Biochemist: What is the target, and where does the binder sit?

Structural biologist: It is a GRAM domain-containing protein from Vagococcus silagei, possibly just one domain of it. The binder, a nanobody, is modelled against several strands, their neighbouring loops and a bit of helix.

Biochemist: Here are the sequences, numbered sequentially rather than by an antibody scheme.

Target: MNTYFTLNTLNSSQTSFALLSIDDSYLILKITTGRLKKEKKIISLKDAQHIGMDSYHTSKRLFIVIGNETYFFYENGAGVIHYLYKHLSQITEVKKYA

Starting nanobody: QVQLQESGGGLVQAGGSLRLSCAVSGSTFSNLHFGWYRQAPGKQREFVASINSDGSTNYRDSVKGRFTISRDNAKNTVYLQMNSLKPEDTAVYYCNALNSARIRSGGGPMYWGQGTQVTVSS

Predicted complex (target, then binder):
Amino acid sequence: MNTYFTLNTLNSSQTSFALLSIDDSYLILKITTGRLKKEKKIISLKDAQHIGMDSYHTSKRLFIVIGNETYFFYENGAGVIHYLYKHLSQITEVKKYA
Amino acid sequence: QVQLQESGGGLVQAGGSLRLSCAVSGSTFSNLHFGWYRQAPGKQREFVASINSDGSTNYRDSVKGRFTISRDNAKNTVYLQMNSLKPEDTAVYYCNALNSARIRSGGGPMYWGQGTQVTVSS
């Protein structure tokens, strides 16, 4: 599923386009554009410290905190946030924010 | 600024227990989410346990049933009770804190302690 995500670290913020897939408890992001093309991010969902869902610019957003990293995902009209919520809530709590 | 200070690490025999503490200062404790991470030599830092501001918890599968995270709002302290310790639990243990409002607004780093060493001998 095509998506874009923003990765925030202590000192940087990077937005990338990726093919998103879930394999068991792993969220896999294969970066499809830019200088990071062909790089792969693998997120162990069982190792996520906090997962939240809120509204961002009138659209749904989901974020995952793990270690020093925060991943932000945005609704793109294809139901990415519902897809993520369905899978992630079966593994750990997803806190809904107003 | 939030400051975190871990304590309670040490050397223990396999099968033994330790309780780690994380003293928190510099912000409203009740609004923060907390976690414990660990890092063994030559490995990446890995998640161990978390406790949200509402008290809900999550655990890495390999520690579930052996470790318990808790928080004491009166003492501004987070705890990790570690039972049935194994040599593979040997690591530096780090406490961290999150402010979700700052993360949601795109600002503010996570806060980390300095770590406390846990060594489990066979």

How are substitutions judged?

Structural biologist: Each variant is compared with the template, the best design so far. Structures and outcomes alike are computed, so a model's view of the interface, not an assay, settles every round.

Biochemist: What happens with F34→L and G35→D in the binder's CDR1?

Structural biologist: The pair scores far below the template. Both original residues only graze target Q49, and the variant has no reliable pose, so I cannot trace new contacts or blame either substitution alone.

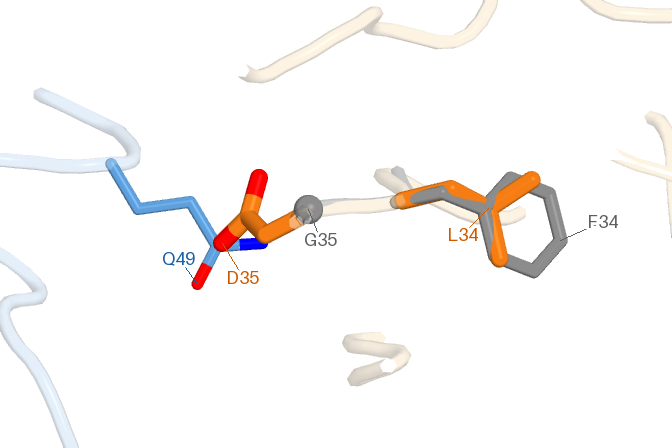
F34→L and G35→D near target Q49, laid onto the template's pose, with old side chains gray, new ones orange and target residues blue. Each close-up shows one of several predicted models, with close polar atoms joined by dashes; a bond that most other predictions lack is treated as absent in the text.

Biochemist: And N52→L in CDR2?

Structural biologist: It scores about level. Leucine packs against target H50 where asparagine made a hydrogen bond, while binder Y37 and S56 lose hydrogen bonds to target Q49 and E93. The packing may offset those losses. N52 stays.

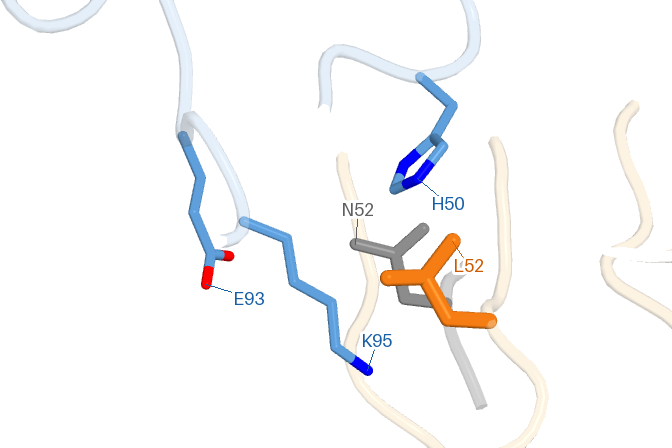
N52→L with target H50, E93 and K95.

Biochemist: What about F34→H in CDR1 with S50→F in CDR2?

Structural biologist: Together they score far below the template. Binder S50 lies against target Q49 and hydrogen-bonds to its backbone. A phenyl ring might not fit there, but the model cannot place this variant with confidence, and position 34 changes too.

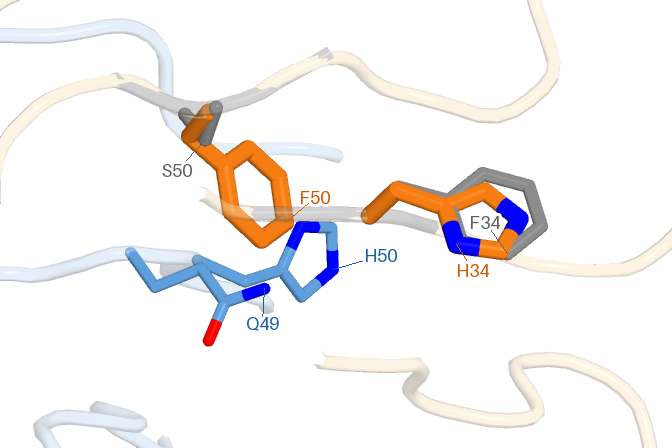
F34→H and S50→F on the template's pose, with target Q49 and H50.

Biochemist: How does M110→F in CDR3 fare?

Structural biologist: Its score is essentially unchanged. Methionine touches target V65, G67 and N68, and phenylalanine keeps V65 and N68. Either hydrophobic side chain seems to serve, and M110 remains.

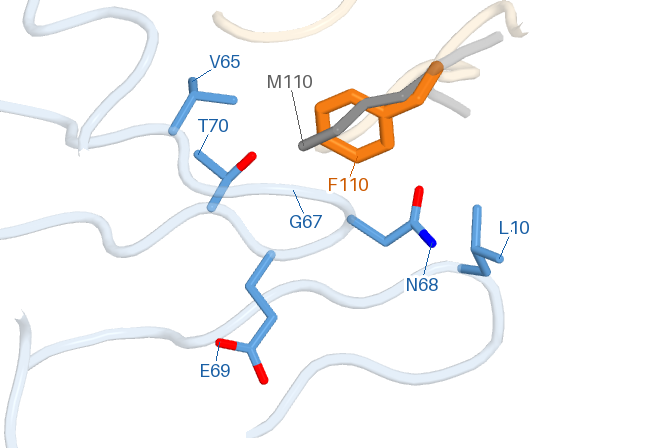
M110→F with target L10, V65, G67, N68, E69 and T70.

Biochemist: Suppose CDR2 takes S50→Y and N52→T.

Structural biologist: That scores far below the template, with no dependable pose. The original residues hydrogen-bond to target H50 and the backbone of Q49. Both pairs with an aromatic at binder position 50 fare badly, which suggests crowding, though neither isolates it.

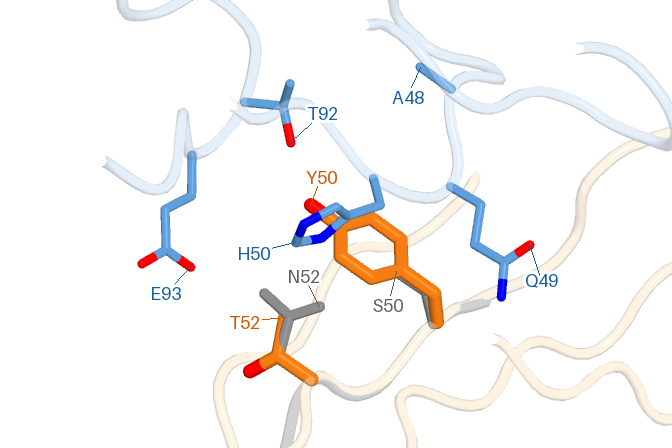
S50→Y and N52→T on the template's pose, with target A48, Q49, H50, T92 and E93.

Biochemist: What does N58→D do in CDR2?

Structural biologist: On its own, it scores far below the template. Binder N58 hydrogen-bonds to target T92. Aspartate has nearly the same shape, but adds a negative charge and cannot donate a hydrogen bond. Either could matter, though the variant's pose is too uncertain to tell.

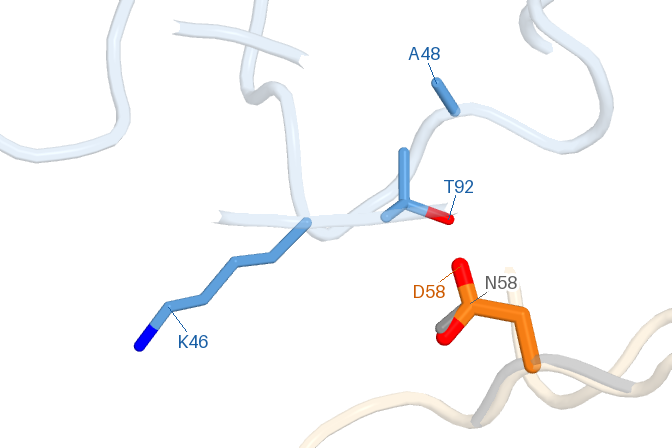
N58→D on the template's pose, with target K46, A48 and T92.

Biochemist: And S100→L in CDR3?

Structural biologist: This scores above the template and takes its place. Serine touches only target Y97, whereas leucine reaches both Y97 and H50. Nonpolar packing against those rings probably outweighs two losses: binder N52's hydrogen bond to target H50, and binder I103's contact with target F63.

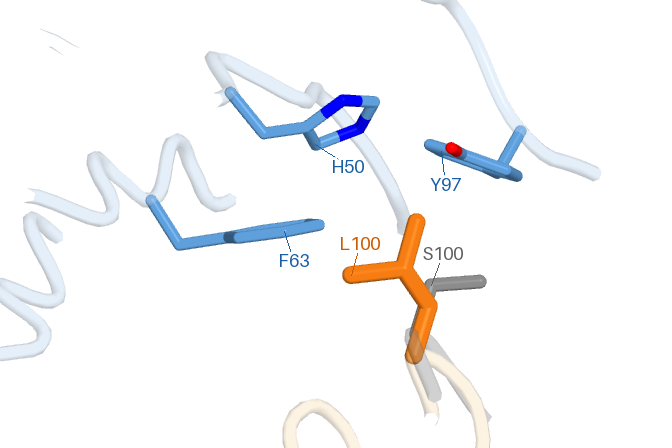
S100→L with target H50, F63 and Y97.

Biochemist: What comes of H33→G in CDR1?

Structural biologist: It scores above the template, so G33 is carried forward with L100. By now the histidine only brushes target H50 and Y97. Glycine makes no lasting contact, and binder L98 loses its packing on target V65. The contacts do not explain the gain.

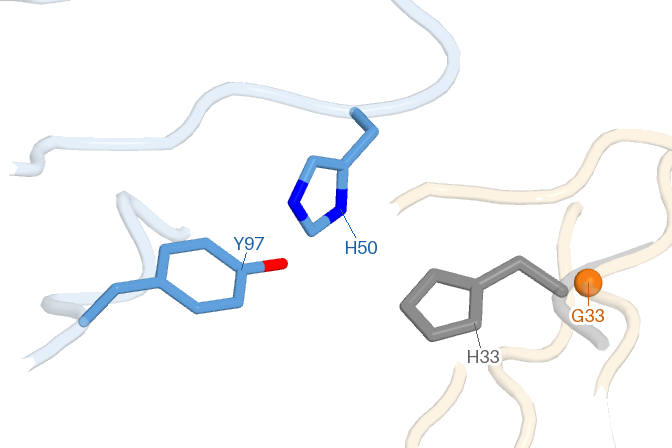
H33→G with target H50 and Y97.

Biochemist: How about G35→S, also in CDR1?

Structural biologist: The variant scores below the template. Serine packs against target Q49, which glycine hardly reaches. An extra contact need not help, and Q49 may already be closely enough surrounded.

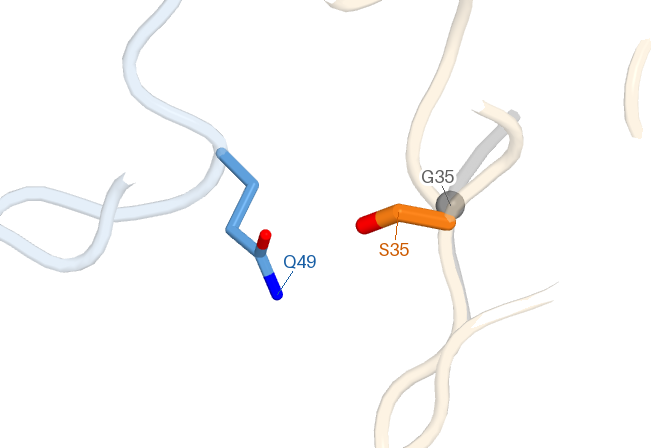
G35→S with target Q49.

Biochemist: What about S105→A with P109→G in CDR3?

Structural biologist: They score far above the template, and both are kept. Neither position touches the target consistently, before or after. Binder L98 regains target V65 while binder M110 loses it, and binder F47 and S50 lose backbone-mediated hydrogen bonds to target D47 and Q49. That hardly accounts for the gain. Replacing rigid proline with glycine might let the loop settle better, but the credit belongs to the pair.

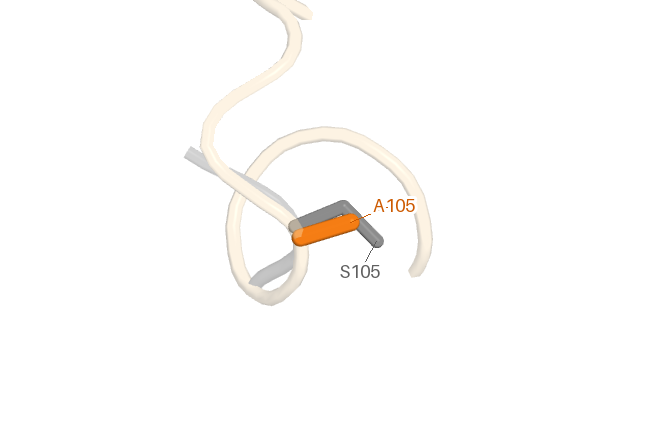
S105→A, with no target residue close enough to be drawn.

Biochemist: And I103→V in the same loop?

Structural biologist: That scores below the template. Isoleucine lightly touches target V65, T70 and F72, while the shorter valine packs on T70 alone. Isoleucine's reach may suit this largely nonpolar patch better.

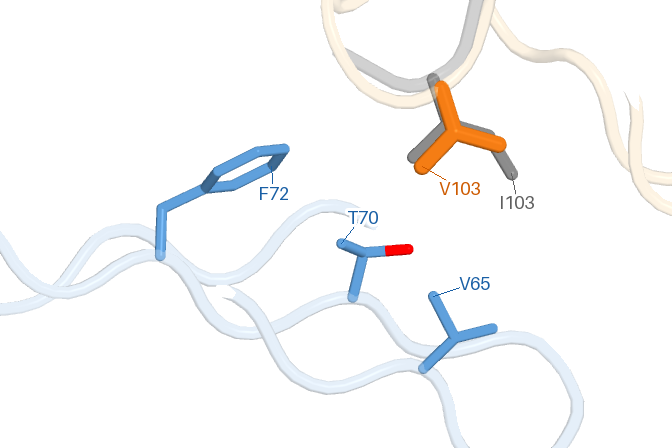
I103→V with target V65, T70 and F72.

Biochemist: What does T28→I do in CDR1?

Structural biologist: It scores on a par with the template. Neither side chain makes a stable contact with the target, which fits the lack of effect. T28 stays.

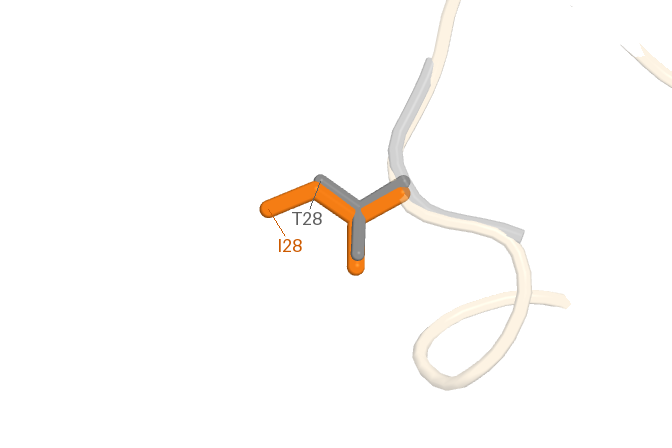
T28→I, with no target residue near enough to be drawn.

Biochemist: How does G35→L fare?

Structural biologist: It scores below the template. Leucine packs on target Q49, and binder Y37 shifts, giving up target G67 and its hydrogen bond to the Q49 side chain for bonds to the backbone of D47 and Q49. Binder F47 regains its backbone bond to target D47. Since serine also does worse, position 35 seems best left without a side chain.

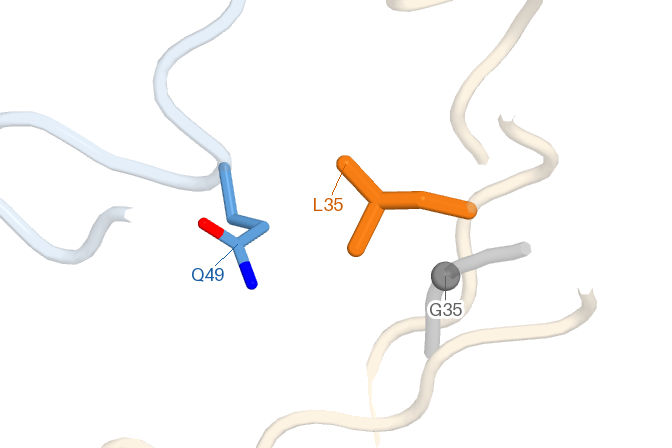
G35→L with target Q49.

Biochemist: And I103→F in CDR3?

Structural biologist: It scores far below the template, although the ring packs on target F63, V65, T70 and F72. Binder S50 and N52 recover their hydrogen bonds, and binder L100 reaches target F63. But binder L98 loses target Q49 and V65, and binder M110 loses target N68. The ring may dislodge the rest of the loop. With valine also worse, I infer a preference for isoleucine's intermediate size.

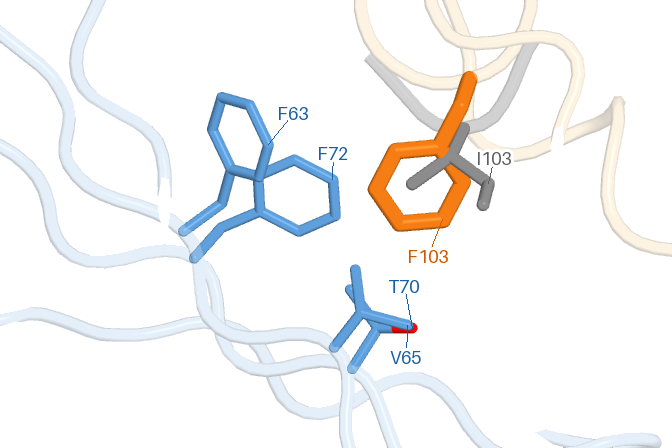
I103→F with target F63, V65, T70 and F72.

Biochemist: What if F34→L accompanies I103→F?

Structural biologist: That combination scores far below the template and yields no trustworthy pose. Binder F34 and I103 both touch the target only lightly. I103→F already does badly alone, so we learn little about F34→L except that it offers no rescue.

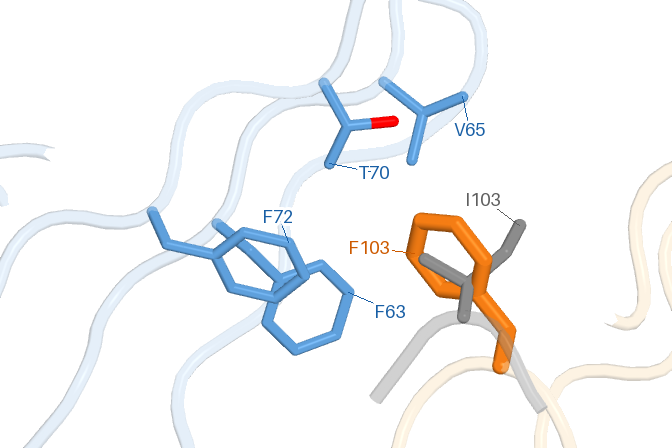
I103→F with target F63, V65, T70 and F72.

Biochemist: What happens with R104→W in CDR3?

Structural biologist: Tryptophan scores far below the template. Arginine forms a salt bridge with target D54, packs on D54, F63 and Y97, and hydrogen-bonds through its backbone to target R61, despite their like charges. Tryptophan keeps that backbone bond and packs on R61, F63 and Y97, but loses D54. Binder S50, N52 and L100 gain the same contacts as with I103→F. The missing salt bridge is the likeliest cause, though bulk may contribute.

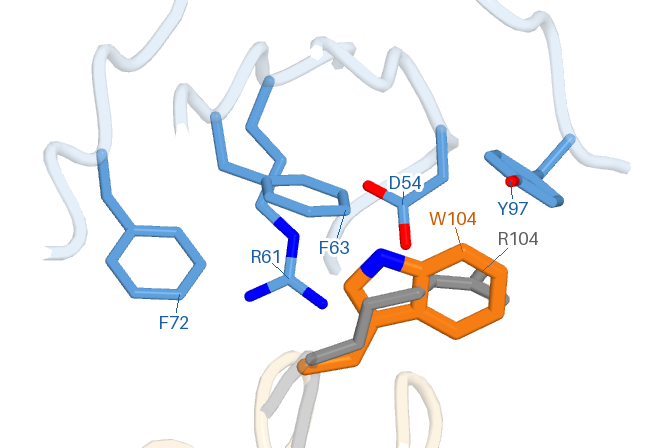
R104→W with target D54, R61, F63, F72 and Y97.

Biochemist: Which design is best overall?

Structural biologist: The one carrying H33→G, S100→L, S105→A and P109→G. It scores far above the starting nanobody, and its interface is predicted with confidence.

Final nanobody: QVQLQESGGGLVQAGGSLRLSCAVSGSTFSNLGFGWYRQAPGKQREFVASINSDGSTNYRDSVKGRFTISRDNAKNTVYLQMNSLKPEDTAVYYCNALNLARIRAGGGGMYWGQGTQVTVSS

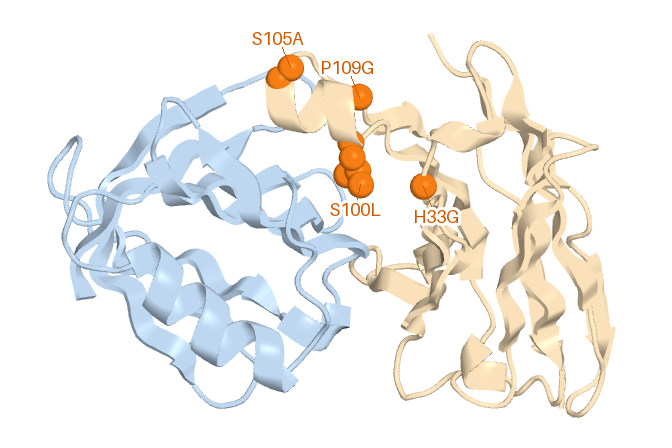
The whole final complex, with the target pale blue, the binder pale orange and side chains that differ from the start as orange spheres.

Biochemist: So what does this target want from a binder?

Structural biologist: The predictions favor a polar framework contact beside a mostly hydrophobic CDR3. Target Q49 takes hydrogen bonds from binder Y37 and N96 and packing from F47 and L98. Binder R60 and D61 form salt bridges with target D47 and K46, while Y37, M110 and W112 cover target G67 and N68. Of these, only position 110 is varied, and it tolerates phenylalanine.

The substitutions point to leucine at binder position 100 against target H50, isoleucine at 103, and arginine at 104 to pair with target D54. The model also prefers glycine at 33 and 35, and A105 together with G109. It disfavors aspartate at 58, valine or phenylalanine at 103, tryptophan at 104, and serine or leucine at 35. Aromatics at 50 and replacements for F34 also look risky, though that evidence comes only from paired substitutions.